# Fitting a minibinder to a helix of a phage connector protein

A valine near the end of a short helix is the hub of this site on the phage gp6-like head-tail connector protein. Nonpolar side chains from the starting design, a three-helix minibinder of 72 residues, gather around it.

Target sequence: MITLAMMQRHLQAELYEDDERDYVMQQLLPAARESAELFLNRKLYDVQADMLADQVLGVDPSDQLLITRTVEQAILLTVGEWYSSREQVWIKGAGLVTSSAQNLLHPYRKFAGVR

Starting binder: SEISEEDRREARRILRILRRRGYRFYGAADAEDENSEAFEELVDAVVARAPRRGARRSPNLREALRALRRAA

Predicted starting complex, target first:
């Protein structure tokens, strides 16, 4: 699980103001997580019990991934690049994990039609 | 969490049936020990995540078991 403390260290930012903290933790972070899931074609789980419960409830294990430190780092890299762009160049339209994040995620990716 | 003991007992029963029939969880050998903390966490997670019909809880656990049997 990516915590506020992990994010503060990664961004080298205190995030003391509620609006900035909420923007990063409640908007950028969920968007980066979702973008990683879309890239992986798998649902990410922070907790093993939740992943197993979904298996019991009929979810295919090949559509699941228990989050690893590498995946966490890819999500953090994505947030960091979006956050930096926001401050310097007012870039809008966050949507896809970044090129550096893709390199970290690629080994975990499930491709449609893979035999 | 507001998970009832009745729901936990039903989920344990379903999980024990699956285990006795040879179902194995992917990536979680420690949750297969019925006496483990990991198993009890799984029980709670199953109850919390099971679909509901109207205001009732328990019928969806049986449907989950049927769905899992069809997938196996």
């Amino acid at each position: 699980m990516i915590t506020l403390a992990m994010m503060q260290r990664h961004l080298q930012a205190e995030l003391y103001e509620d609006d900035e903290r909420d923007y990063v933790m409640q908007q950028l972070l969920p968007a980066a997580r979702e973008s990683a899931e879309l890239f992986l074609n798998r649902k990410l789980y922070d907790v093993q019990a939740d992943m197993l419960a979904d298996q019991v409830l009929g979810v295919d294990p090949s559509d699941q991934l228990l989050i690893t430190r590498t995946v966490e780092q890819a999500i953090l890299l994505t947030v960091g690049e979006w956050y930096s762009s926001r401050e310097q160049v007012w870039i809008k339209g966050a949507g896809l994990v970044t090129s550096s994040a893709q390199n970290l995620l690629h080994p975990y990716r499930k491709f449609a039609g893979v035999r | 969490s507001e998970i009832s003991e009745e729901d936990r007992r039903e989920a344990r029963r379903i999980l024990r049936i699956l285990r006795r029939r040879g179902y194995r969880f992917y990536g979680a050998a420690d949750a297969e020990d019925e006496n483990s903390e990991a198993f009890e966490e799984l029980v709670d997670a199953v109850v919390a995540r099971a679909p509901r019909r109207g205001a009732r809880r328990s019928p969806n656990l049986r449907e989950a078991l049927r769905a899992l049997r069809r997938a196996a």

Nothing here is measured in an assay; both the structures and the effects on binding are a model's predictions.

The valine is target V56, touched by binder L15, F25, V46 and L68. Target A49, L52 and A53 extend this nonpolar face, with acidic D50 and D54 alongside. Each trial makes one or two swaps in the incumbent, the best design so far, and is judged against it. Swapped positions always belong to the binder.

## The loop and helix 2

Trial 1 swaps Y to P at position 26, and predicted binding is much weaker. In the incumbent, this loop tyrosine rests against target P61 while its backbone hydrogen-bonds to target Q55. The variant has no reliable placement on the target. Proline lacks an amide hydrogen and restricts the backbone, so it may disturb both interactions.

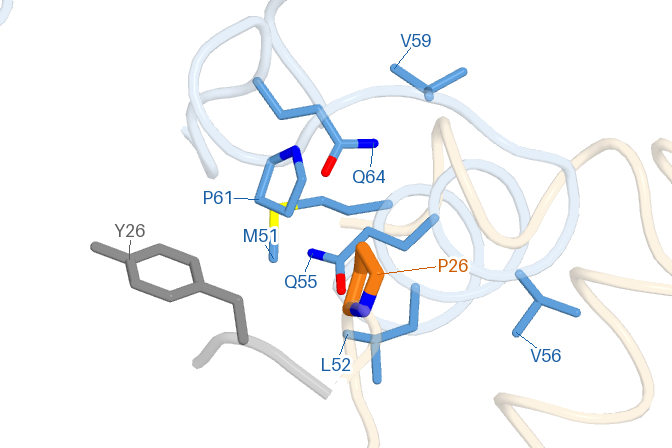
Y to P at position 26, laid onto the incumbent's pose, with the old side chain gray, the new one orange and target residues, including Q55 and P61, blue. In every panel, a dashed line is a polar contact in that particular model; the description keeps to bonds found in a majority of the models.

Trial 2 pairs A to I at position 45 with V to M at position 46. Predicted binding weakens sharply. On helix 2, the original alanine meets target A49 and the valine meets target A53 and V56. The variant cannot be placed with confidence. Target alanines allow a close approach that larger side chains may prevent, though neither swap can be blamed alone.

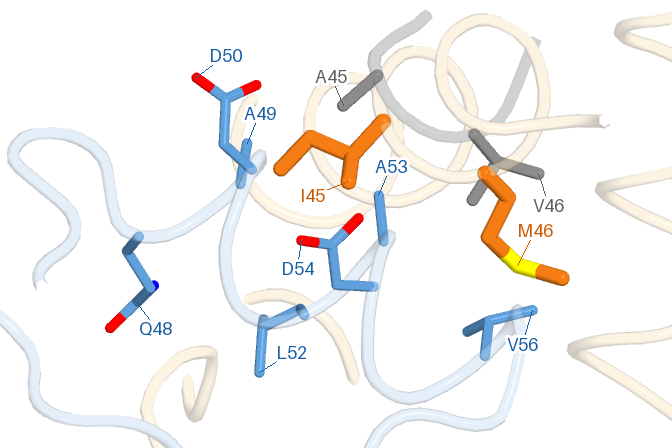
A to I at position 45 and V to M at position 46, overlaid on the incumbent's pose near target A49, A53 and V56.

In trial 3, A to E at position 28 and V to F at position 46 give weaker predicted binding. Binder A28 originally lies against target L52. A charge beside that leucine could be costly, as could a ring in the valine's space, but the new pose is too uncertain to tell.

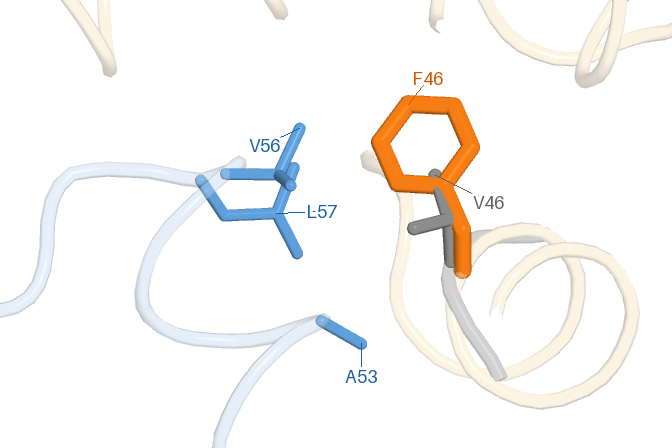
V to F at position 46, with target A53, V56 and L57.

Trial 4 swaps L to M at position 42, leaving predicted binding far weaker. The helix 2 leucine sits against target L52 and A53, and with methionine no dependable pose emerges. Both are nonpolar and similar in size, which suggests that leucine's branched shape matters.

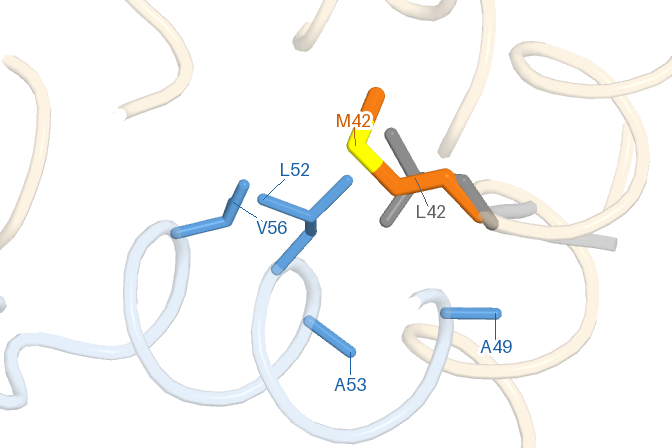
L to M at position 42, with target A49, L52, A53 and V56.

With V to W at position 46, trial 5 is predicted to bind much more weakly. Its contacts are uncertain, but tryptophan's double ring probably cannot fit where valine meets target A53 and V56.

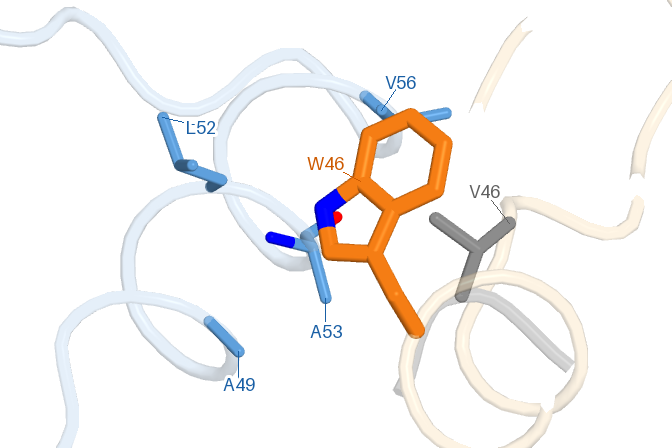
V to W at position 46, with target A49, L52, A53 and V56.

Trial 6 combines A to H at position 28 with R to N at position 49, and predicted binding is far weaker. Binder R49 forms salt bridges with target D50 and D54, despite the nearby positive charge of target K43. Short, neutral asparagine cannot replace those bridges, and histidine may crowd target L52. The variant's placement is unreliable, and either swap could be responsible.

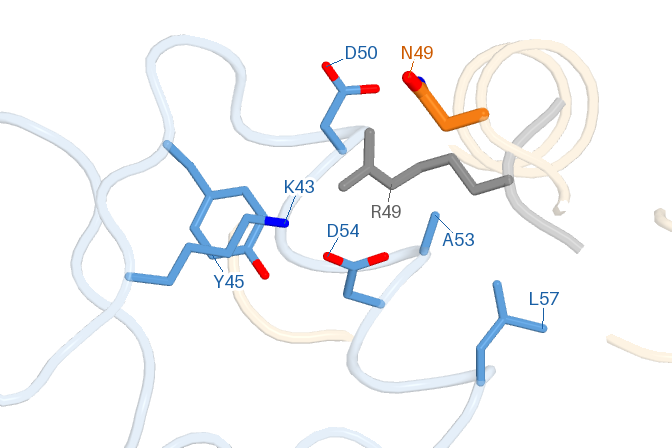
R to N at position 49, overlaid on the incumbent's pose near target K43, D50 and D54.

## The nonpolar face and its margins

Trial 7 swaps A to G at position 64. Predicted binding is about the same. The helix 3 alanine only grazes target V56 and L57, and glycine makes no lasting contact, so there seems little to lose. Binder Y23 gains a hydrogen bond to the backbone of target Q55, but the swap is not kept.

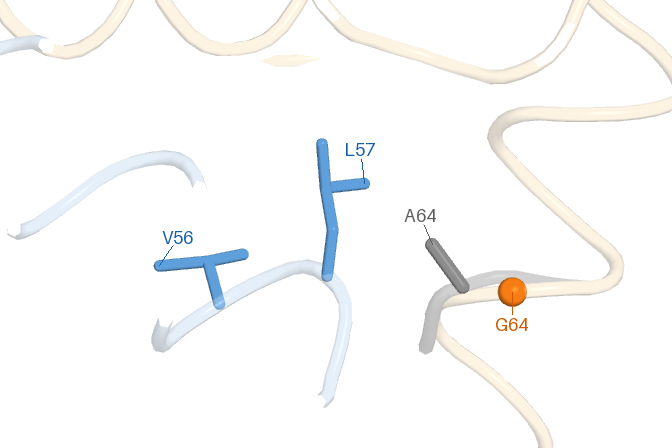
A to G at position 64, with target V56 and L57.

In trial 8, A to Y at position 28 greatly weakens predicted binding. The loop alanine offers target L52 just a methyl group. A tyrosine ring probably needs more room than exists here, and the model finds no convincing arrangement for it.

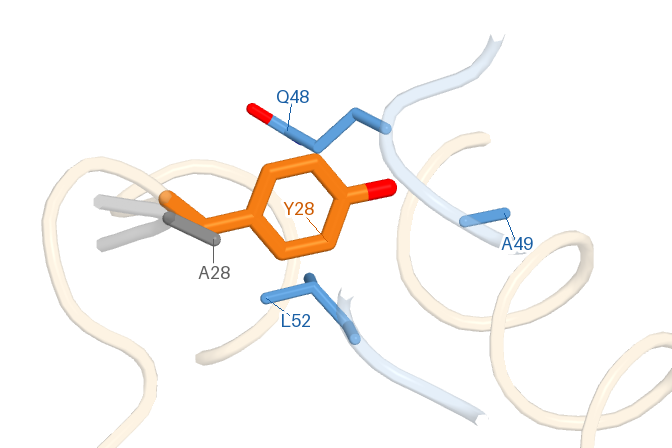
A to Y at position 28, overlaid on the incumbent's pose near target Q48, A49 and L52.

Trial 9, V to I at position 43, leaves predicted binding essentially unchanged. Neither side chain consistently reaches the target from this spot on helix 2, which likely explains the indifference. The valine stays.

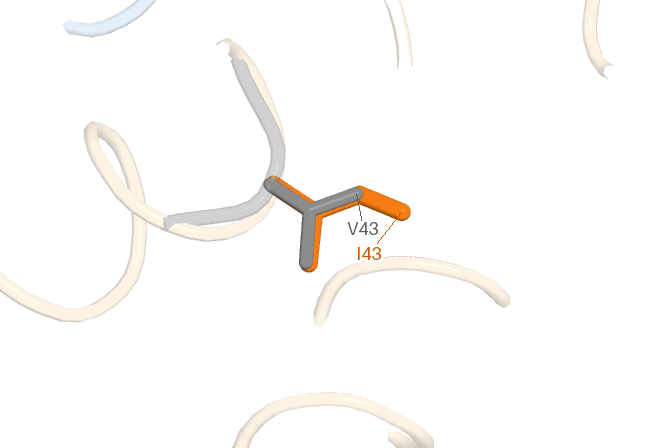
V to I at position 43, with no target residue near enough to draw.

Trial 10 joins L to F at position 42 with A to Q at position 45, and the result is much weaker predicted binding. The original pair covers target A49, L52 and A53, whereas the variant has no trustworthy pose. Either larger side chain might hold helix 2 away from the target.

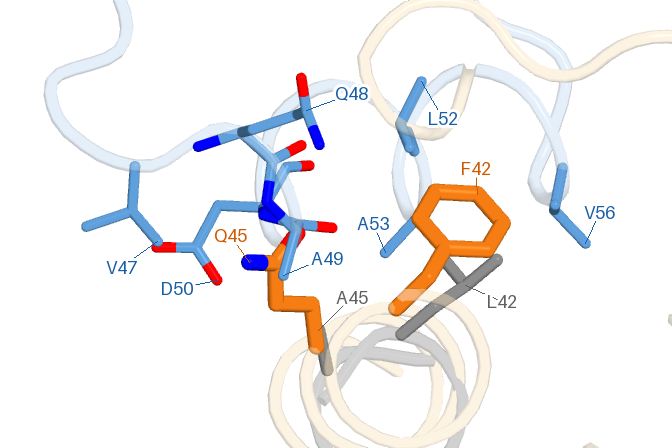
L to F at position 42 and A to Q at position 45, overlaid on the incumbent's pose near target A49, L52 and A53.

Trial 11 swaps A to G at position 28 and E to W at position 41. Predicted binding is far weaker, and the pose becomes uncertain. Glycine removes the methyl group that meets target L52 and may loosen the loop. Tryptophan adds bulk on helix 2 where glutamate only brushes target A49. Their effects cannot be separated.

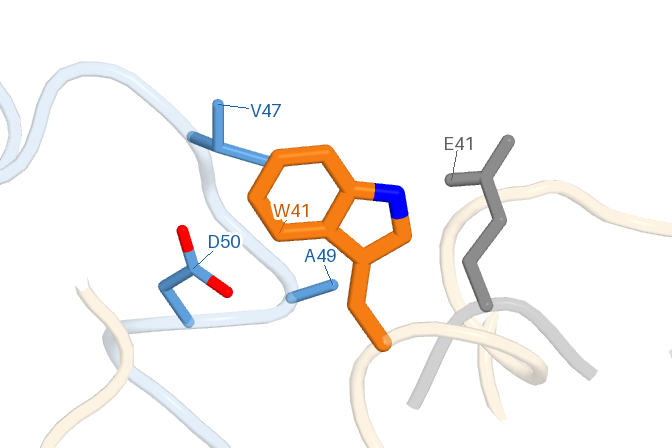
E to W at position 41, overlaid on the incumbent's pose near target V47, A49 and D50.

After L to A at position 42 in trial 12, predicted binding is much weaker. Alanine is presumably too short to cover target L52 and A53, and the binder is no longer placed reliably. Together with the methionine result, this points to a need for both leucine's size and its shape.

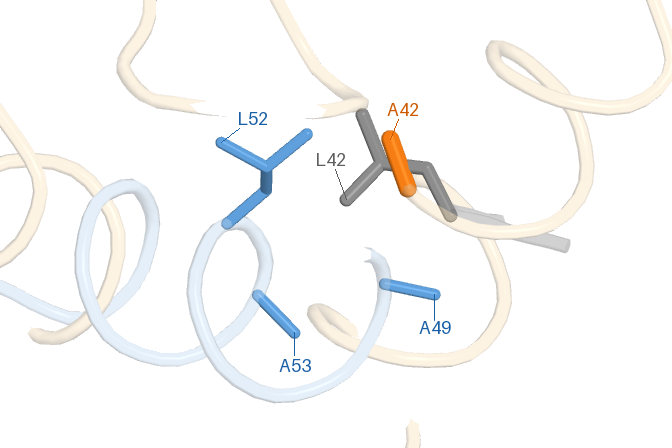
L to A at position 42, overlaid on the incumbent's pose near target A49, L52 and A53.

Trial 13 swaps R to L at position 49, which sharply weakens predicted binding. The new contacts are unresolved, but leucine cannot form salt bridges with target D50 and D54. Their attraction apparently outweighs any repulsion between the arginine and target K43.

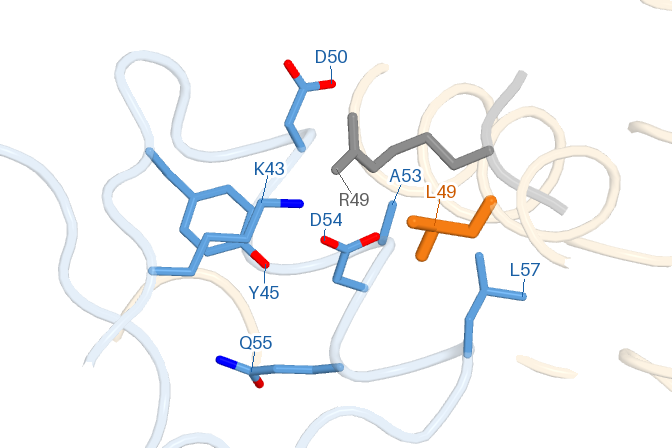
R to L at position 49, overlaid on the incumbent's pose near target K43, D50 and D54.

In trial 14, V to Y at position 46 gives far weaker predicted binding. No clear arrangement replaces the valine's packing against target A53 and V56. Methionine, phenylalanine, tryptophan and tyrosine are all larger than valine, so crowding would fit every variant here. The starting design remains the incumbent.

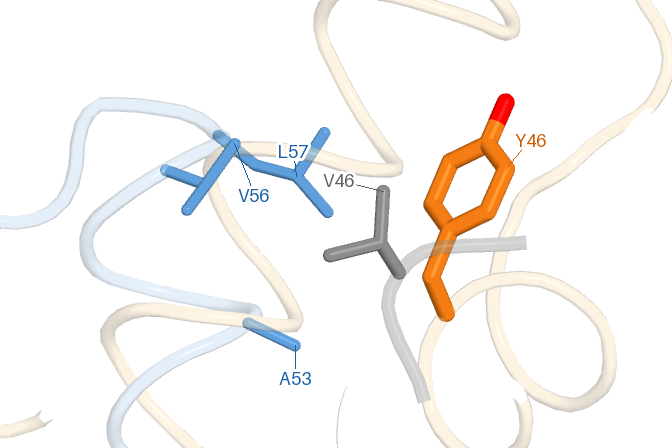
V to Y at position 46, with target A53, V56 and L57.

## Helices 1 and 3 and the adjoining loops

Trial 15 combines I to F at position 14 with L to A at position 68, and predicted binding is stronger. On helix 1, phenylalanine reaches target V56, whereas isoleucine has no regular target contact. On helix 3, alanine gives up the leucine's contact with that valine. Binder V46 also loses touch with target V56, while binder Y23 gains a hydrogen bond to the backbone of target Q55 and binder R49 settles against target D54. The smaller residue may make room for the ring, but neither swap is tested alone. Both enter the incumbent.

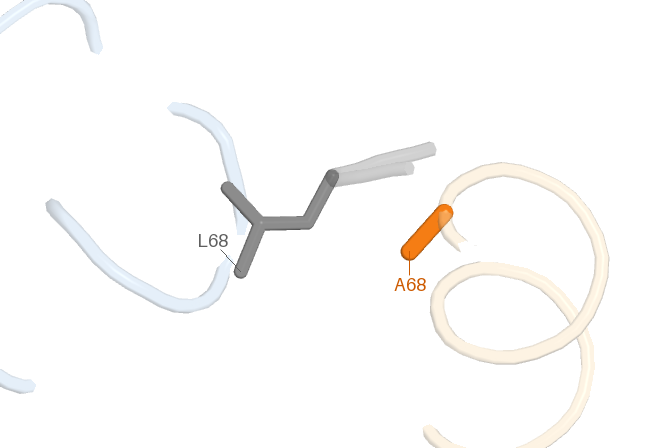
L to A at position 68, with the old binder laid onto the new pose and no target residue near enough to draw.

Trial 16 swaps N to T at position 60, strengthening predicted binding. Neither loop residue keeps contact with the target, although binder A68 now meets target L57. A shift of helix 3 is possible, but the contacts do not establish a cause. The threonine is carried forward.

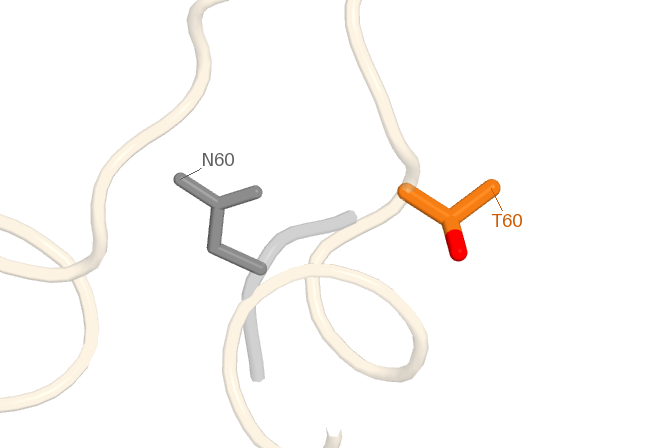
N to T at position 60, with the old binder laid onto the new pose and no target residue within drawing range.

Trial 17 pairs Y to F at position 23 with A to F at position 31. Predicted binding is stronger, and both loop swaps are kept. Without its hydroxyl, residue 23 trades the hydrogen bond to the backbone of target Q55 for packing against that residue, and still touches target V56. Where binder A31 only skims target L52, F31 spreads over target Q48, A49 and L52. Broader nonpolar coverage plausibly helps, though the credit belongs to the pair.

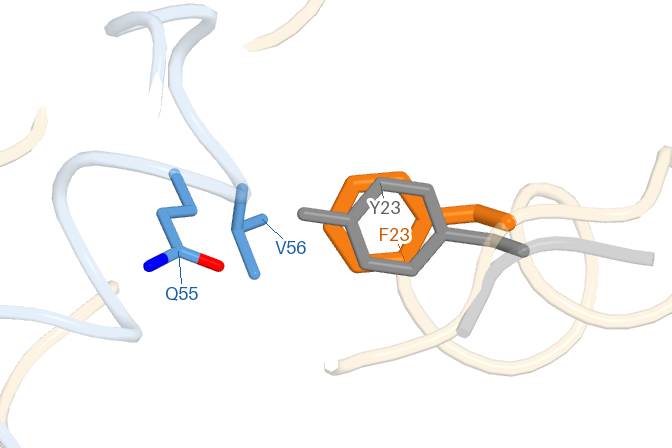
Y to F at position 23, with target Q55 and V56.

## The whole interface

The design from trial 17 is the best overall, with far stronger predicted binding than the start. Its new residues are F14, F23, F31, T60 and A68.

Final binder: SEISEEDRREARRFLRILRRRGFRFYGAADFEDENSEAFEELVDAVVARAPRRGARRSPTLREALRAARRAA

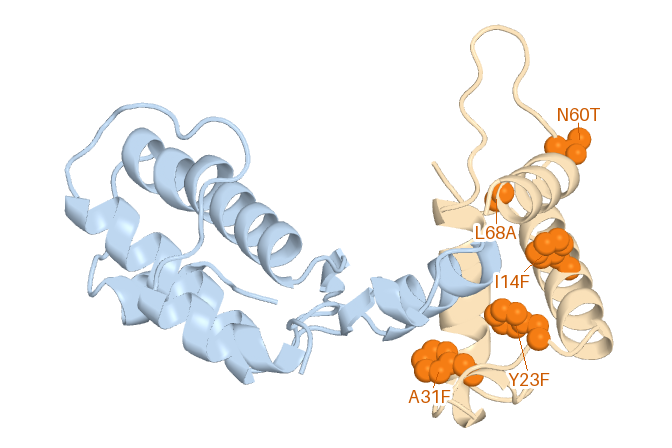
The final complex, with the target pale blue, the binder pale orange and side chains that differ from the start as orange spheres.

In this complex, binder Y26 is no longer among the steady contacts. Binder R69, never swapped, hydrogen-bonds to the backbone of target Q55 and V56 and lies against target L57 and G58, while binder A72 also meets target G58.

The predictions favor a close-fitting nonpolar center against target A49, L52, A53 and V56: leucine at binder position 42, valine at 46 and alanine at 28. Alanine also appears suitable at 45, though it is only replaced in paired swaps. At 49 they favor arginine, whose long, positive side chain reaches target D50 and D54.

Around that center, they favor F14 together with A68, and F23 together with F31, with threonine at 60 apparently helping indirectly. Binder F14 and F23 join L15 and F25 around target V56, and F31 covers the other end of the target helix. The changes to avoid are proline at 26, bulk at 28 or 46, a shorter or differently shaped side chain at 42, and loss of the charge at 49.